Our starting design is a 115-residue nanobody, and it finds no settled position on its target, a DUF655 domain-containing protein from a Micrarchaeota archaeon. Every structure and binding outcome here is a computer prediction, not a measurement.

Target: MEEFAYVLDIVPFGDREGTAVYLIGLKYTLLKAKAKEKVPIKIGQRTYVGKDLEKREIVEKIRGRVDYDNLSEGARQNLKDVLKLIVKEKEKEFVEFLNKAKAISVRTHQLDFIPYVGKKTKKAILAEREKRPFESFEDVKARTGMDPVEAFAEKLYREISGRDVVKFFVVRF

Starting design: QVQLVESGGGLVQAGGSLRLSCAASGFTFSNKEMYWYRQAPGKEREWVAAIGYFGDYIEYADSVKGRFTISRDNAKNTVYLQMNSLKPEDTAVYYCYVYSGKQYWGQGTQVTVSA

The two are predicted to dock like this:
Amino acid sequence: MEEFAYVLDIVPFGDREGTAVYLIGLKYTLLKAKAKEKVPIKIGQRTYVGKDLEKREIVEKIRGRVDYDNLSEGARQNLKDVLKLIVKEKEKEFVEFLNKAKAISVRTHQLDFIPYVGKKTKKAILAEREKRPFESFEDVKARTGMDPVEAFAEKLYREISGRDVVKFFVVRF
Amino acid sequence: QVQLVESGGGLVQAGGSLRLSCAASGFTFSNKEMYWYRQAPGKEREWVAAIGYFGDYIEYADSVKGRFTISRDNAKNTVYLQMNSLKPEDTAVYYCYVYSGKQYWGQGTQVTVSA
Repeated sequence: MEEFAYVLDIVPFGDREGTAVYLIGLKYTLLKAKAKEKVPIKIGQRTYVGKDLEKREIVEKIRGRVDYDNLSEGARQNLKDVLKLIVKEKEKEFVEFLNKAKAISVRTHQLDFIPYVGKKTKKAILAEREKRPFESFEDVKARTGMDPVEAFAEKLYREISGRDVVKFFVVRF
Repeated sequence: QVQLVESGGGLVQAGGSLRLSCAASGFTFSNKEMYWYRQAPGKEREWVAAIGYFGDYIEYADSVKGRFTISRDNAKNTVYLQMNSLKPEDTAVYYCYVYSGKQYWGQGTQVTVSA
């Protein structure tokens, strides 16, 4: 399911067989894993977590998916900063969201649920994308003043932590 | 300043029960996953159980599953280990553990299970 993930926290003796590592995948799955012995690990490190065990550099065993409430304290504290790394990596997808965001109802727009996007910024996004589609986060910021990395990392954080009921990115089955 | 103080160990016959307590101080207890470990003479330290900070995430070692119950009382900053159906192989020093920037271990409490 997840192939690549970012390290959220490292907990010595937090796993029944040694060191636990908490991770978030590029599809926003929160994972707990057993780390390989004697391998240096950094918070924010991107690592392979897929089925090809030879490609795994720091993860020995995936223990499973965890909910936000079952993350370590450090993982919860690091989550938003690590989400900024994921948002940067997935720039094209978030730029496409801004280009295609639509009204939900007569009075409600998808942009209304993006943090730090007020009425003025919403109008700028809608007007500027009609002239030509946004091409990058830098283009969005130059034409609207929006900081997409900060805004989308906060939105993802709220969706993962259960603070937002309206979810666009973190889909549960 | 982080302190973990275990209590409740003792001598008990096989099939008996003991309840261990770990009183914690010097950190925000309600935000930390808590662990029990044990160490028998001549053996390496062995993971026993873990409990999440809300008390809803719980894991046990296979050797104790169904016999031991971990719980916590966040108002008293205490984690518990109820040990039922004790076996001689459960004989060990039991340690409370938390990670809070550093590894913190209690002094341990001796549990001895006689045949």

Residues are numbered sequentially along each chain, not by an antibody scheme. Each trial mutates the working design, the best binder so far.

Trial 1. Binder Tyr99 lies in CDR3, and without a settled pose its contacts are unknown. What does Y99F, which removes its hydroxyl, do to binding?

Result: It is predicted to impair binding, and the pose stays uncertain.

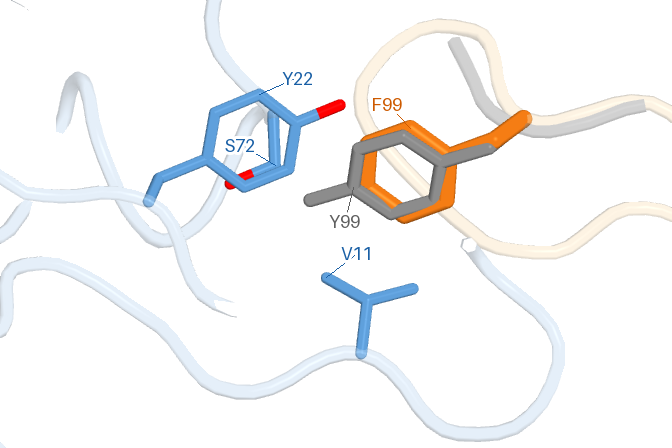
Y99F with target Val11, Tyr22 and Ser72, the old binder overlaid on the new pose (old side chain gray, new orange, target blue). Here and below, any dashes link polar atoms that lie close in one sampled model; a bond that most other predictions lack is treated as absent in the text.

Trial 2. In CDR2, F54Y+Y57N adds a hydroxyl to one ring and trades another for a small amide. Is it an improvement on the working design?

Result: No, a predicted step backward, with no reliable contacts to explain it.

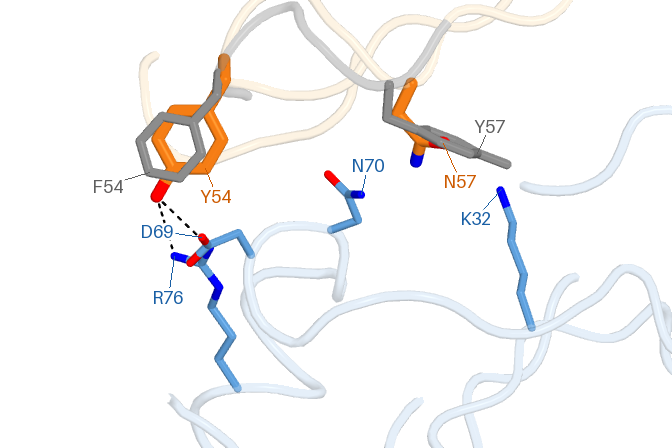
F54Y+Y57N with target Lys32, Asp69, Asn70 and Arg76.

Trial 3. D56T+Y99R removes a negative charge from CDR2 and adds a positive one to CDR3. Does it leave affinity intact?

Result: No, computed affinity drops, and the binder remains unplaced.

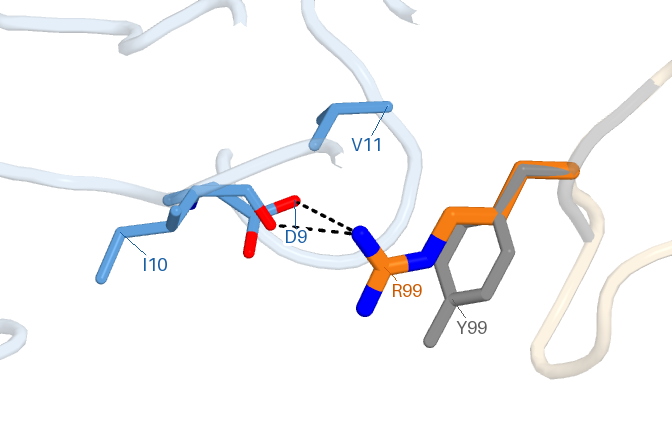
Y99R in overlay, with target Asp9, Ile10 and Val11.

Trial 4. How does Y99H, a smaller, more polar ring in CDR3, fare against the working design?

Result: It fares worse in the prediction, again without a dependable pose.

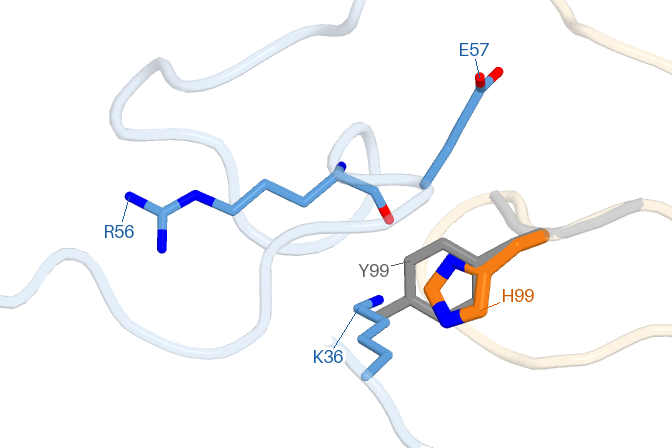
Y99H in overlay, with target Lys36, Arg56 and Glu57.

Trial 5. Y99L replaces the same tyrosine ring with a branched hydrocarbon. What does that do to binding?

Result: It weakens modelled binding. Tyrosine outperforms phenylalanine, histidine and leucine here, though the uncertain poses cannot tell us why.

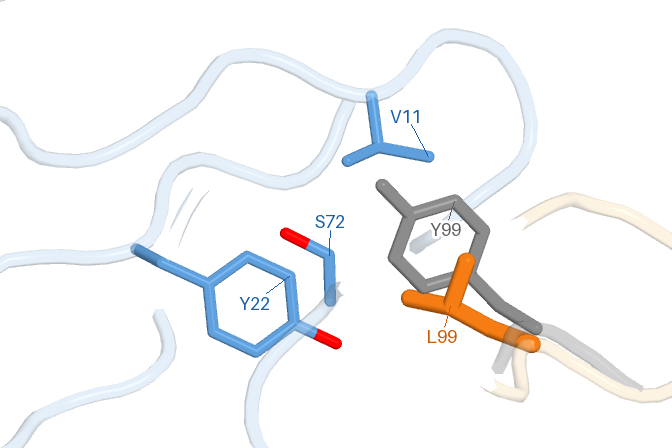
Y99L in overlay, with target Val11, Tyr22 and Ser72.

Trial 6. K32R+Q103V keeps a positive charge in CDR1 and makes a CDR3 side chain hydrophobic. Is this an improvement?

Result: No, it is predicted to lose ground, and no clear interface emerges.

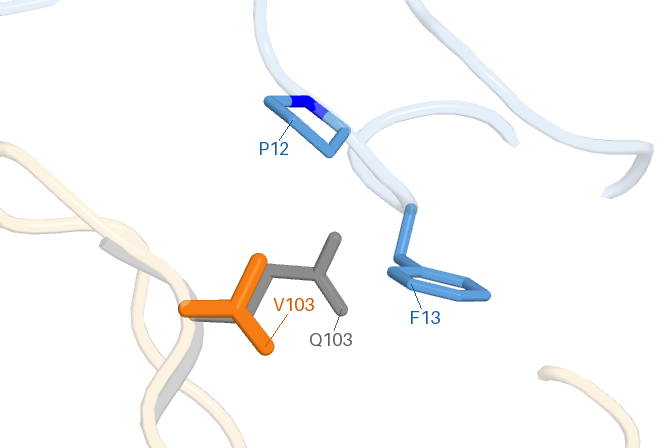
Q103V with target Pro12 and Phe13.

Trial 7. Does affinity hold up under Y97M, which exchanges a rigid CDR3 ring for flexible methionine?

Result: No, predicted affinity falls, with the pose still unresolved.

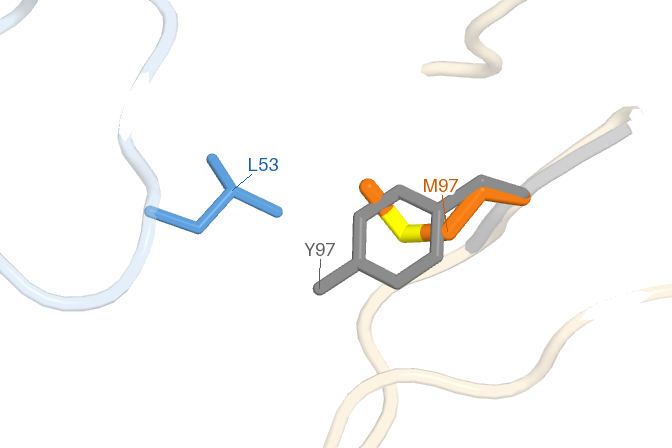
Y97M in overlay, with target Leu53.

Trial 8. Y35L+Y57R takes one tyrosine from CDR1 and another from CDR2. How does this variant fare?

Result: It is computed to fare worse, and its placement is too doubtful to suggest a cause.

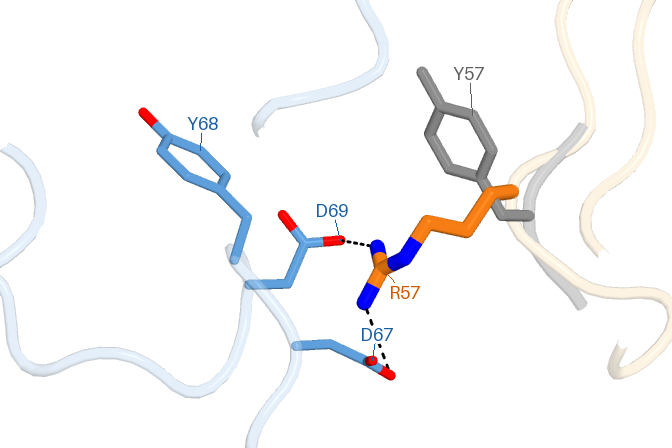
Y57R in overlay, with target Asp67, Tyr68 and Asp69.

Trial 9. F54Y+D56E adds a hydroxyl and lengthens an acidic side chain in CDR2. What happens to binding?

Result: Predicted binding suffers, and the pose stays unsettled. The starting sequence remains our working design.

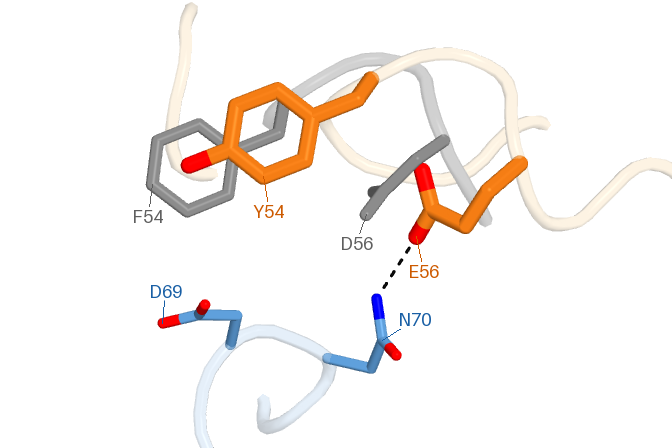
F54Y+D56E with target Asp69 and Asn70.

Trial 10. K32G removes a long, charged side chain from CDR1. Does it improve on the working design?

Result: Yes, a large predicted improvement, and K32G is carried forward. The binder now takes a definite pose, yet its Gly32 makes no lasting contact with the target. Perhaps reduced bulk or a freer backbone lets the loops settle, but the contacts do not establish this.

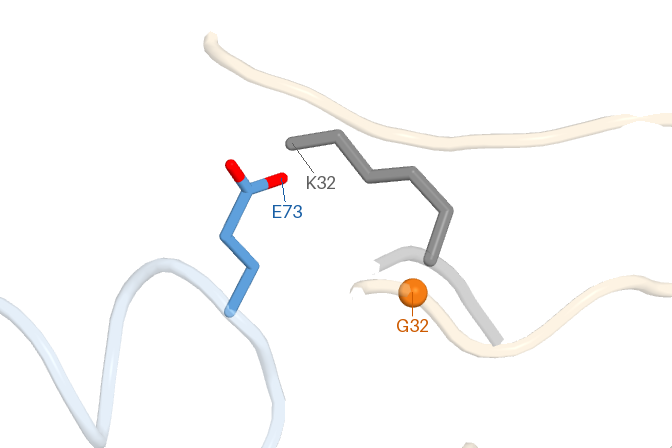
K32G with target Glu73.

Trial 11. G32K+F54L restores the CDR1 lysine and puts leucine in CDR2. Going in, binder Gly32 has no steady partner, while Phe54 rests against target Asp69. Is affinity left as it was?

Result: No, predicted affinity actually increases, and both mutations are kept. Binder Lys32 lies against target Glu73 and forms a salt bridge with it, while Leu54 retains the contact with target Asp69.

The pose also shifts. The backbone of binder Asn31 gains a hydrogen bond to target Arg76. Binder Glu33 gives up its hydrogen bond to target Tyr22, instead touching Ser72 and bonding to the backbone of Glu73. Binder Glu59 loses its salt bridge with target Arg16.

Notice that this design differs from the start only by F54L, so lysine at 32 is no obstacle in itself. The smaller leucine may permit a seating in which that lysine reaches an acidic partner.

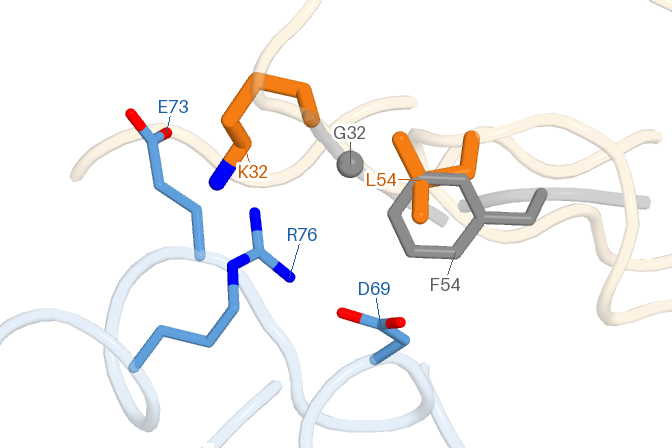
G32K+F54L with target Asp69, Glu73 and Arg76.

Trial 12. Binder Ser100, in CDR3, has no persistent contact with the target. How does S100K fare against the working design?

Result: It is predicted to fare better and joins the working design. Binder Lys100 makes a second salt bridge to Glu73, on a target helix. Lysine probably supplies the reach and positive charge that serine lacks.

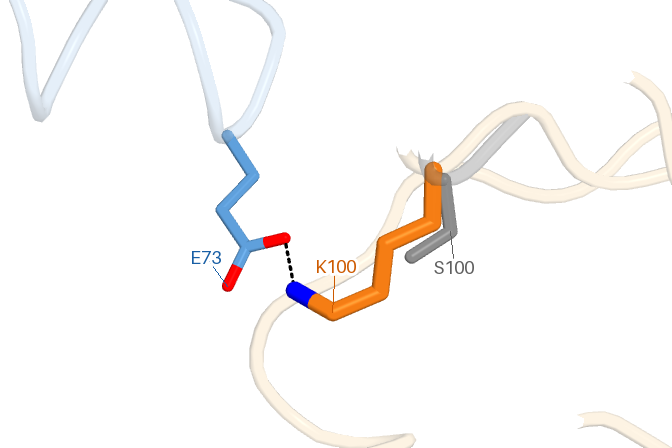
S100K with target Glu73.

Trial 13. Binder Gly52 in CDR2 touches nothing on the target consistently, while Gln103 in CDR3 leans on target Pro12 and Phe13. What does G52S+Q103K do to binding?

Result: It severely impairs predicted binding, and the defined pose is lost. Serine might crowd CDR2, or lysine might suit the nonpolar target loop poorly. This pair alone cannot separate the two.

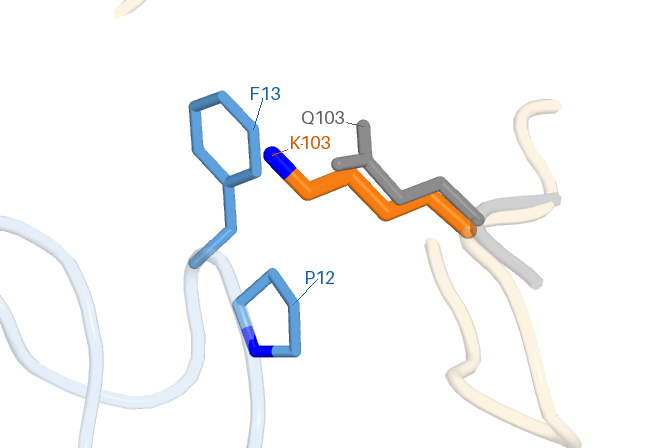
Q103K laid onto the earlier pose, with target Pro12 and Phe13.

Trial 14. Binder Tyr53 in CDR2 hydrogen-bonds to target Asp69 and nestles against it and Arg76. Binder Tyr97 in CDR3 contacts target Pro12 and Phe13 and hydrogen-bonds to the Pro12 backbone. Is Y53F+Y97D an improvement?

Result: No, a large predicted step backward, leaving no trustworthy pose. Phenylalanine lacks the hydrogen-bonding hydroxyl, and aspartate puts a short, charged group beside nonpolar rings. Either could be responsible.

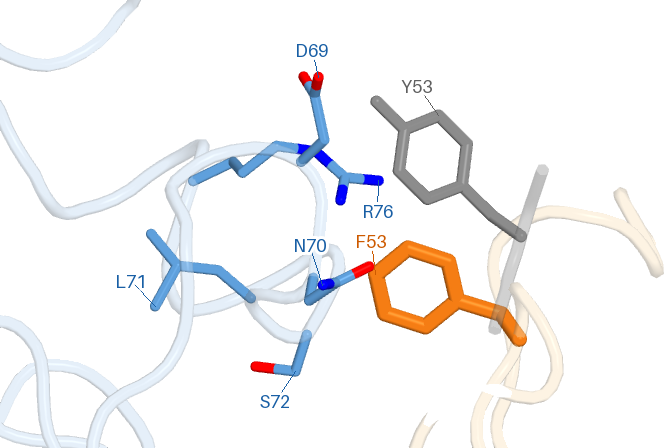
Y53F with target Asp69, Asn70, Leu71, Ser72 and Arg76.

Trial 15. Binder Tyr35 in CDR1 sits against target Gly14, and Tyr53 against target Asp69 and Arg76. Does Y35H+Y53H preserve affinity?

Result: No, computed affinity drops sharply and the pose becomes uncertain. The smaller rings may fail to span the same gaps, though neither mutation is tested alone.

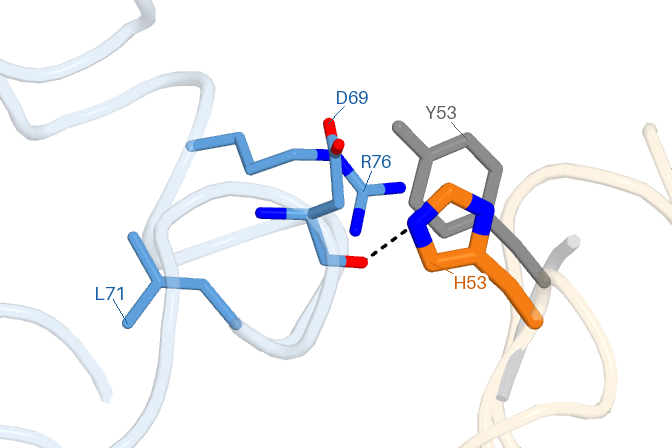
Y53H with target Asp69, Leu71 and Arg76.

Trial 16. Y53W+Y99V enlarges the ring beside target Asp69 and Arg76 and removes the one covering target Val11 and Pro12. How does it fare?

Result: Far worse in the prediction, with no clear placement. Tryptophan may be too bulky, valine too short, or both.

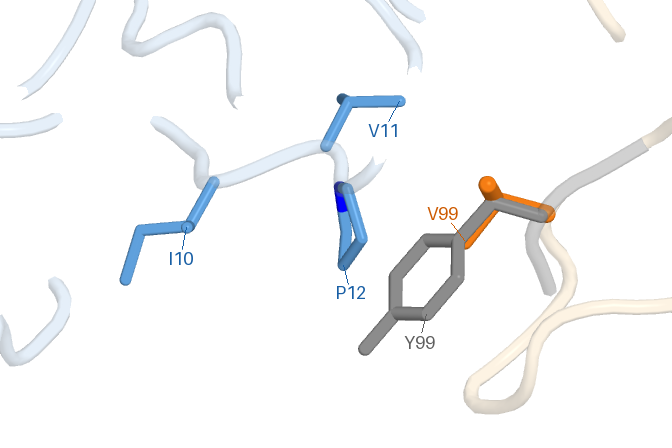
Y99V laid onto the earlier pose, with target Ile10, Val11 and Pro12.

Trial 17. Binder Glu33 in CDR1 meets target Ser72 and the Glu73 backbone, while Tyr53 engages target Asp69 and Arg76. What does E33D+Y53E do to binding?

Result: It greatly weakens modelled binding and unsettles the pose. Aspartate may fall short of the backbone hydrogen bond, and the new glutamate may repel target Asp69. Every Tyr53 replacement comes with another mutation, so its own importance remains an inference.

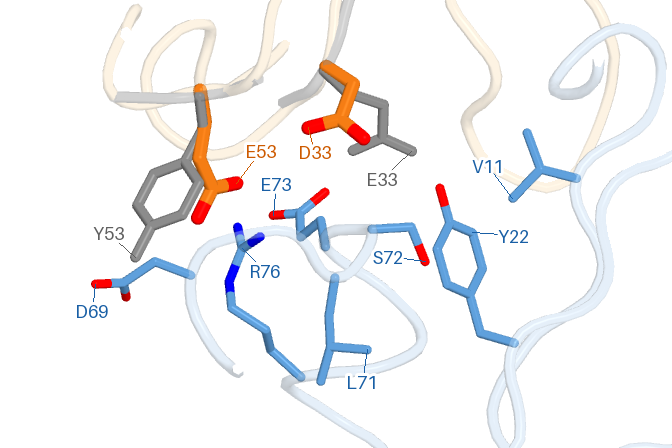
E33D+Y53E laid onto the earlier pose, with target residues including Asp69, Ser72, Glu73 and Arg76.

Trial 18. Q103K alone changes the CDR3 glutamine that lies against target Pro12 and Phe13. Does it improve on the working design?

Result: No, it is a major predicted setback, and the binder loses its definite pose. This mutation is thus enough to account for trial 13, while the effect of G52S remains unknown. A likely reason is the cost of burying a charge against proline and phenylalanine.

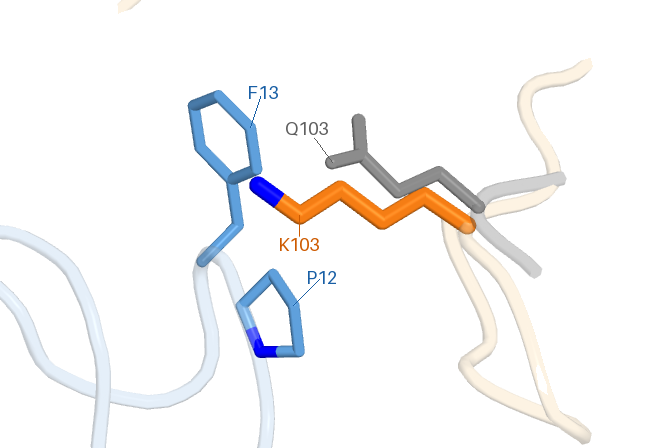
Q103K alone laid onto the earlier pose, with target Pro12 and Phe13.

The best design overall comes from trial 12. It differs from the start by F54L+S100K, has a confidently modelled interface and is predicted to bind far better.

Final design: QVQLVESGGGLVQAGGSLRLSCAASGFTFSNKEMYWYRQAPGKEREWVAAIGYLGDYIEYADSVKGRFTISRDNAKNTVYLQMNSLKPEDTAVYYCYVYKGKQYWGQGTQVTVSA

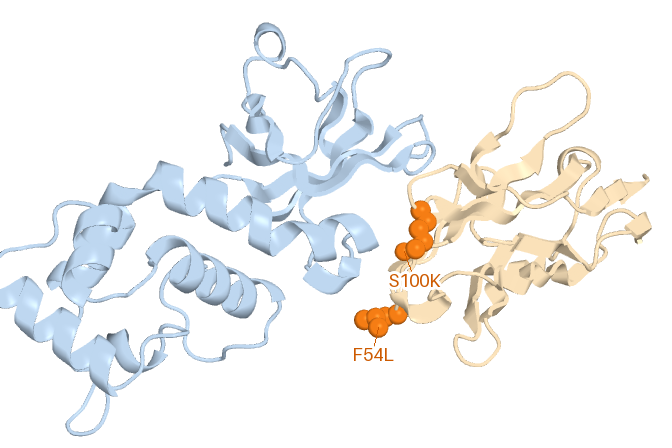
The final complex, target pale blue and binder pale orange, with the side chains changed by F54L+S100K as orange spheres.

So what does this target want? Along its Val11 to Arg16 stretch, the predictions favor aromatic and uncharged partners. Binder Tyr97, Tyr99, Gln103 and framework Tyr37 and Trp105 cover target Val11, Pro12 and Phe13, with Tyr37 and Tyr97 also hydrogen-bonding to the target backbone. Binder Tyr35 meets target Gly14, and framework Trp47 meets target Arg16.

Along the target's helical stretch from Asp69 to Arg76, they favor complementary charges and hydrogen bonds: binder lysines at 32 and 100 for target Glu73, glutamate at 33 for that residue's backbone, and tyrosine at 53 with leucine at 54 for target Asp69. Binder Asn31, Tyr57 and Glu59 add contacts with target Arg76, Asn70 and Lys32, respectively.

The predictions disfavor lysine at binder position 103 and, on the weaker evidence of paired mutations, replacing the interface tyrosines or shortening Glu33. They reward positive charge where an acidic partner is within reach, and penalize it against the nonpolar loop.